# Antibody design review: a DNA polymerase beta domain protein from Tolumonas auensis

The target's only tryptophan sits in a loop at the binding site, next to a proline and near a helix bearing both polar and nonpolar side chains. That target is the DNA polymerase beta domain protein region from Tolumonas auensis, and the binder is an antibody Fv. All structures and binding outcomes here are computed rather than measured.

Target sequence: MKTDEKYGLPIQVVEQLKHIFRSEPRISKVILFGSRAKGNYRNGSDIDLCIEANALTLFDLLKLSDVIEELYLPWKVDLVLMHTIDNPELLKHIQRVGLEFFSSVDEIDETL

Starting design: VH: QVQLQESGPGLVAPSQSLSITCTVSGFSLTRSPVNWVRQPPGKGLEWLGMILPDGDTYYNSALKSRLSISKDNSKSQVFLKMNSLHTDDTARYYCARDLNFAMDYWGQGTTLTVSS VL: DIVLTQSPASLSASVGETVTITCRASGNIENFLAWYQQKQGKSPQLLVYSASRLADGVPSRFSGSGSGTQYSLKINSLQPEDFGSYYCQHLYSFPYTFGGGTKLEIK

Binder residues are marked HC (heavy chain) or LC (light chain), and numbering runs sequentially along each chain, not by an antibody scheme. The starting design is the first lead.

## Round 1: HC Tyr58→His

HC Tyr58, in CDR-H2, rests against target Lys2 and Ile11. What histidine does here is reduce predicted binding, so tyrosine stays. The variant yields no reliable pose, but a smaller, more polar ring probably covers these two side chains less well.

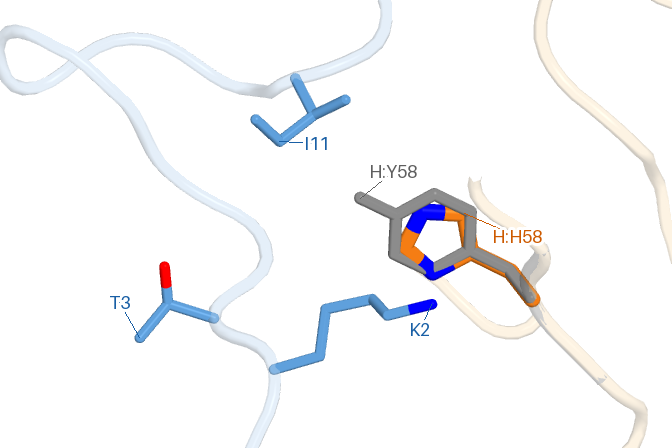
HC Tyr58→His laid onto the earlier pose, with the old side chain gray, the new one orange, and target Lys2, Thr3 and Ile11 blue. Each close-up shows one of several predicted models, with close polar atoms joined by dashes; the discussion ignores those that don't recur across predictions.

## Round 2: LC Phe94→Leu

LC Phe94, in CDR-L3, lies against target Asp4. When leucine is introduced, predicted binding improves greatly, and the variant becomes the current lead. Leucine keeps the contact and adds a backbone hydrogen bond to Asp4, while HC Thr57 loses its bond to target Lys2. The smaller side chain may help the loop settle in this setting.

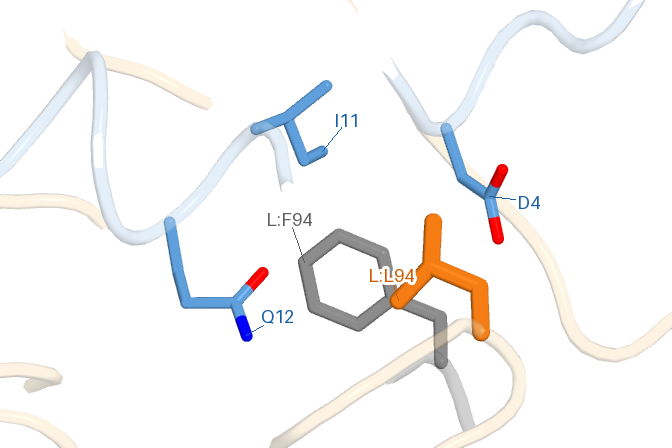
LC Phe94→Leu with target Asp4, Ile11 and Gln12.

## Round 3: HC Arg31→Gly

HC Arg31, in CDR-H1, hydrogen-bonds to target His19, Arg22 and Ser23 and leans on Arg22. With glycine, the modelled complex stays about as strong, and the lead is unchanged. The glycine backbone bonds to both His19 and Arg22, suggesting that the main chain does the useful work here.

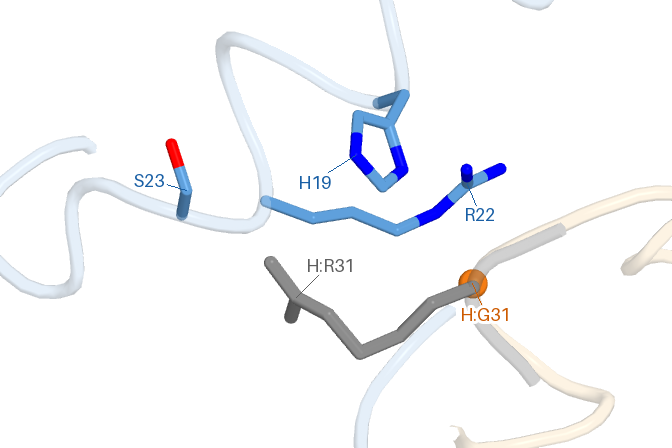
HC Arg31→Gly with target His19, Arg22 and Ser23.

## Round 4: HC Phe101→Val

HC Phe101, in CDR-H3, nestles among target Gln12, Val13, Gln16, Leu71 and Leu73. The predicted effect of valine is a large loss of binding, and it is dropped. Valine only grazes target Tyr72 and Pro74, and the pose shifts. New contacts form elsewhere, but HC Arg31 loses its hold on target His19 and Arg22. The phenyl ring probably anchors the binder across a gap that valine cannot span.

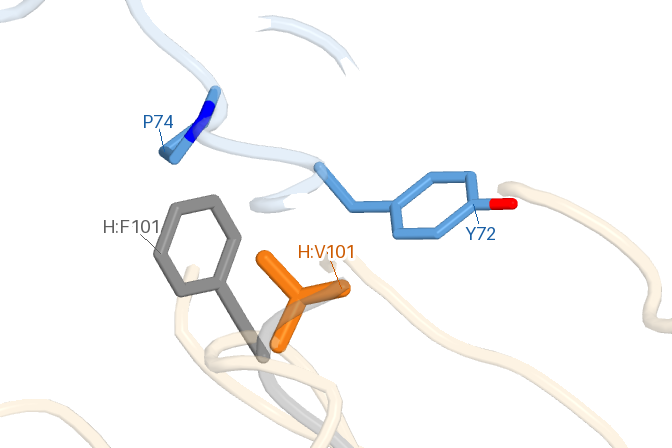
HC Phe101→Val, with the old binder laid onto the new pose, beside target Tyr72 and Pro74.

## Round 5: HC Leu99→Thr

HC Leu99, in CDR-H3, presses against target His19. When threonine takes its place, computed binding declines, so leucine stays. Threonine gives up that contact and merely brushes target Gln16, although HC Thr57 regains its bond to target Lys2. Covering the histidine ring seems to need a larger, more nonpolar side chain.

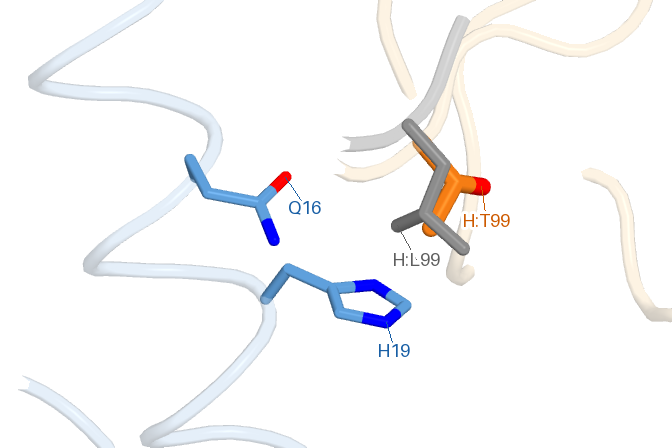
HC Leu99→Thr with target Gln16 and His19.

## Round 6: LC Tyr96→Ser

LC Tyr96, in CDR-L3, makes only light contact with target Gln12. Owing to the serine mutation, the modelled complex weakens, and tyrosine is retained. Serine has no lasting target contact, and hydrogen bonds from HC Asn100 to target Gln16 and from LC Tyr92 to target Gln12 disappear, though HC Thr57 gains bonds to target Lys2. The ring may brace the neighbouring loops.

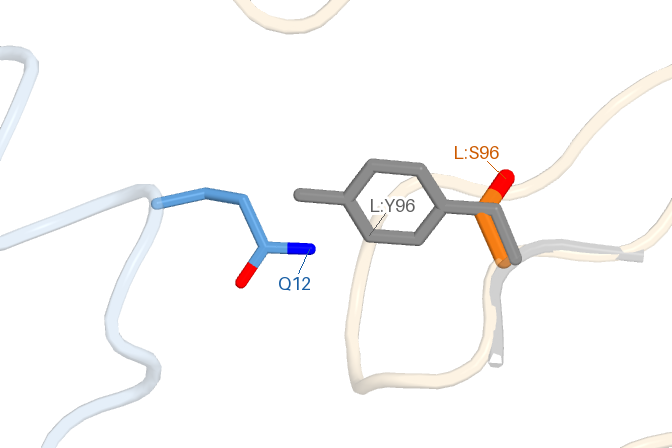
LC Tyr96→Ser with target Gln12.

## Round 7: HC Leu52→His + HC Phe101→Met

HC Leu52, in CDR-H2, meets target Glu15, while HC Phe101 fills the patch around target Val13 and Leu73. What the pair does to predicted binding is reduce it sharply, and neither mutation is kept. No dependable pose emerges. Losing the rigid aromatic ring is a plausible cause, given round 4, but the histidine's share cannot be separated.

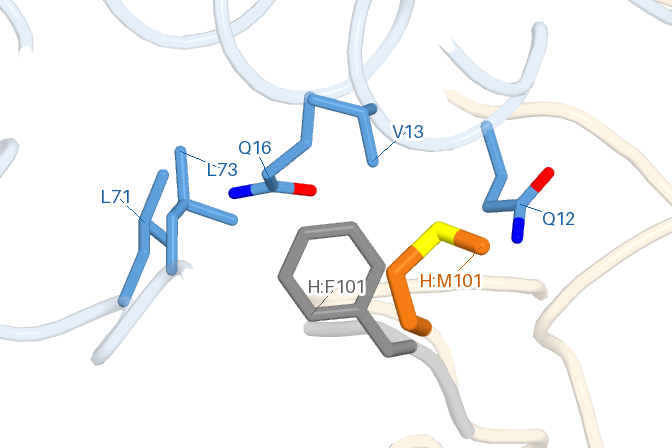
HC Phe101→Met laid onto the earlier pose, with target Gln12, Val13, Gln16, Leu71 and Leu73.

## Round 8: HC Met50→Glu + LC Ser50→Asn

HC Met50, in CDR-H2, skims target Ile11, and LC Ser50, in CDR-L2, skims target Leu71. When both mutations enter the current lead, predicted binding falls steeply, and they are discarded. The variant cannot be placed with confidence. Burying a charge beside isoleucine could be costly, though either mutation may be responsible.

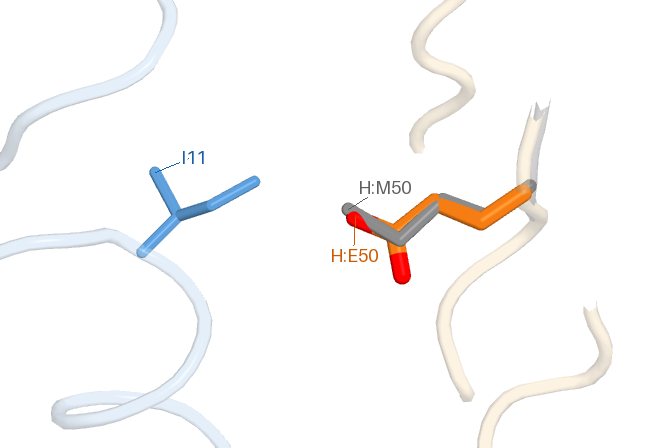
HC Met50→Glu laid onto the earlier pose, with target Ile11.

## Round 9: LC Leu94→Pro

LC Leu94 touches target Asp4 and bonds to it through the backbone. Owing to proline, the modelled complex weakens greatly, so leucine remains. Proline contacts target Ile11 instead of Asp4. It has no backbone NH to donate and restricts the main chain, which may distort CDR-L3.

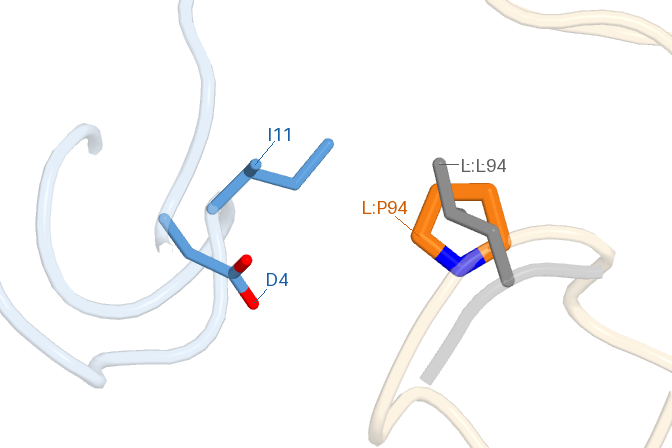
LC Leu94→Pro with target Asp4 and Ile11.

## Round 10: LC Glu30→Met + LC Tyr92→Asp

LC Glu30, in CDR-L1, just reaches target Pro74, and the backbone of LC Tyr92, in CDR-L3, bonds to target Gln12. The pair's computed effect is a large drop in binding, and the current lead stands. There is no trustworthy pose to explain it. Trading an aromatic ring for a charge may unsettle CDR-L3, but neither mutation is tested alone.

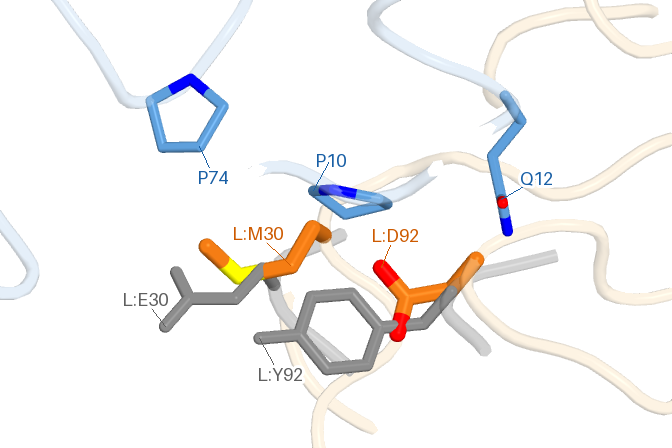
LC Glu30→Met + LC Tyr92→Asp with target Pro10, Gln12 and Pro74.

## Round 11: HC Pro53→Val

HC Pro53, in CDR-H2, sits against target Arg22. When valine is introduced, expected binding declines sharply, and proline stays. The variant's pose is uncertain. Since both residues are small and nonpolar, proline's shaping of the loop is the likelier thing lost.

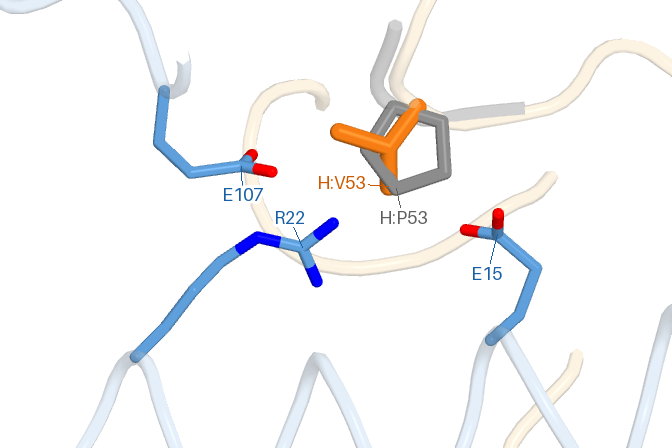
HC Pro53→Val with target Glu15, Arg22 and Glu107.

## Round 12: LC Phe32→Leu

LC Phe32, in CDR-L1, covers target Val13, Leu73, Pro74 and Trp75. Owing to leucine, the predicted complex weakens, and the mutation is set aside. Leucine makes only glancing contact with target Pro10 and Val13, and the hydrogen bonds around target Gln12 rearrange. This broad nonpolar patch appears to suit a flat ring better.

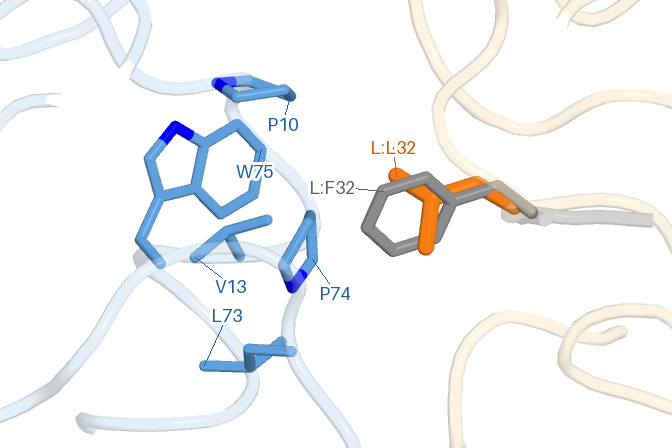
LC Phe32→Leu with target Pro10, Val13, Leu73, Pro74 and Trp75.

## Round 13: HC Ser32→Tyr

HC Ser32, in CDR-H1, scarcely reaches target His19. What tyrosine does to predicted binding is improve it, and this variant becomes the current lead. Its ring lies against His19, probably adding to the cover that HC Leu99 already provides.

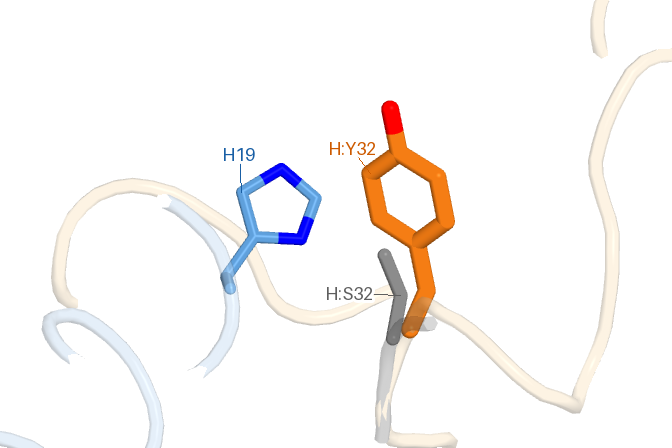
HC Ser32→Tyr with target His19.

## Round 14: HC Asp98→Ser + LC Glu30→Leu

HC Asp98, in CDR-H3, has no stable target contact, and LC Glu30 only grazes target Pro74. When both mutations are introduced, computed binding improves, and both are carried forward.

LC Leu30 rests on target Pro74 and Trp75, while HC Ser98 brushes target Gln12. HC Met50, HC Leu52 and LC Leu94 close around target Ile11, and HC Arg31 loses its bond to the target Arg22 backbone. Leucine plausibly suits the proline and tryptophan rings better than glutamate does, but removing the aspartate may also help, so the credit belongs to the pair.

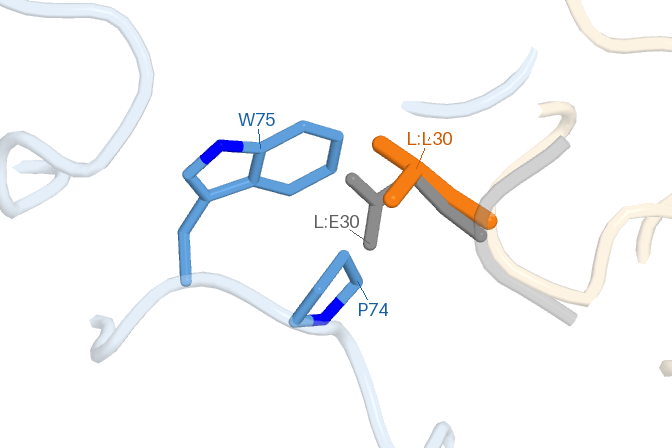
LC Glu30→Leu with target Pro74 and Trp75.

## Round 15: LC Leu94→Gly

LC Leu94 now contacts target Asp4 and Ile11, without its earlier backbone bond. With glycine, the modelled complex holds about as before, and leucine is kept. Glycine restores the bond to Asp4, and HC Tyr58 also reaches that residue. HC Met50 moves from target Ile11 to Gln12, which loses its bond to LC Tyr96. These adjustments may balance out the missing side chain.

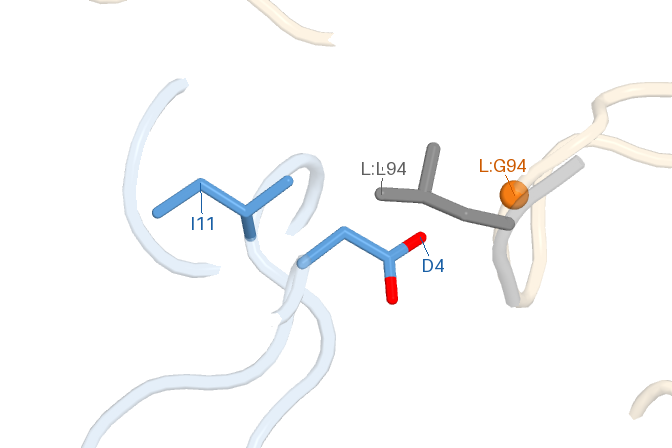
LC Leu94→Gly with target Asp4 and Ile11.

## Round 16: HC Leu99→Ile

HC Leu99 still lies against target His19. Isoleucine does essentially nothing to predicted binding, and the current lead is unchanged. It keeps the His19 contact, and HC Arg31 regains its bond to target Arg22. Set beside the threonine result, this suggests that nonpolar bulk matters more than branching.

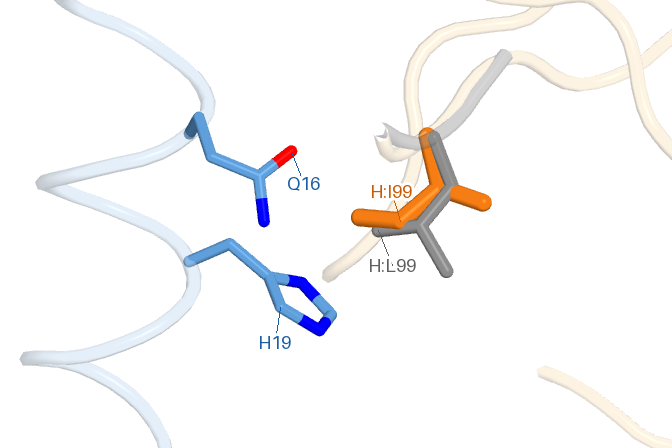
HC Leu99→Ile with target Gln16 and His19.

## Round 17: LC Leu94→Phe

This mutation restores the starting residue where LC Leu94 meets target Asp4 and Ile11. When phenylalanine returns, predicted binding holds steady, and leucine stays. The ring touches both residues, while HC Met50 and HC Leu52 lose contact with Ile11. Leucine's large advantage in round 2 thus seems to depend on the surrounding sequence, and the contacts do not fully explain why.

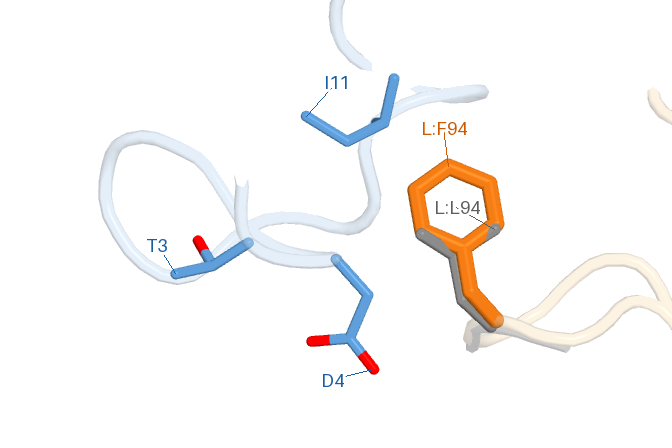
LC Leu94→Phe with target Thr3, Asp4 and Ile11.

## The resulting design

The best design is the lead from round 14, carrying HC Ser32→Tyr + HC Asp98→Ser + LC Glu30→Leu + LC Phe94→Leu. It is predicted to bind far better than the start, and its interface is modelled with confidence.

Final design: VH: QVQLQESGPGLVAPSQSLSITCTVSGFSLTRYPVNWVRQPPGKGLEWLGMILPDGDTYYNSALKSRLSISKDNSKSQVFLKMNSLHTDDTARYYCARSLNFAMDYWGQGTTLTVSS VL: DIVLTQSPASLSASVGETVTITCRASGNILNFLAWYQQKQGKSPQLLVYSASRLADGVPSRFSGSGSGTQYSLKINSLQPEDFGSYYCQHLYSLPYTFGGGTKLEIK

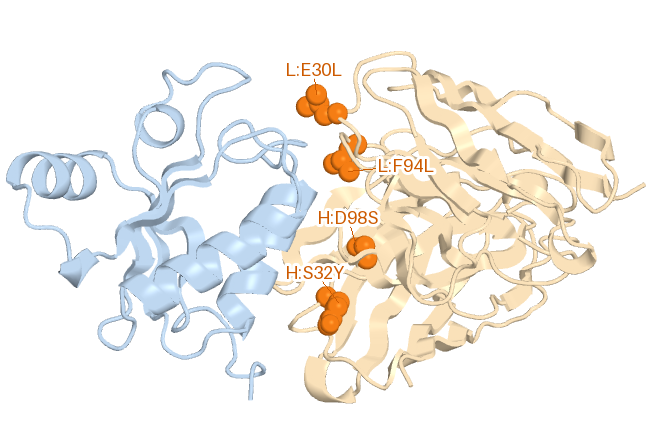
The whole final complex, with the target pale blue, the binder pale orange and the side chains that differ from the start as orange spheres.

## What this target wants

The predictions favor aromatic rings at HC 101 and LC 32, over the nonpolar surface around target Val13 and Leu73. At target His19, they favor tyrosine at HC 32 and leucine or isoleucine at HC 99. Leucine at LC 30 extends the interface across target Pro74 and Trp75, though its benefit is seen only together with serine at HC 98.

They also favor keeping HC Tyr58 against target Lys2 and Ile11, HC Pro53 against target Arg22, and LC Tyr96 beside target Gln12. HC 31 tolerates glycine, and in the final setting LC 94 accepts leucine, glycine or phenylalanine.

The changes to avoid, on these predictions, are shrinking the aromatic residues at HC 58, HC 101, LC 32 or LC 96, placing threonine at HC 99, and placing proline at LC 94. Acidic residues at HC 50 and LC 92 are suspect too, although each is tested only as part of a pair.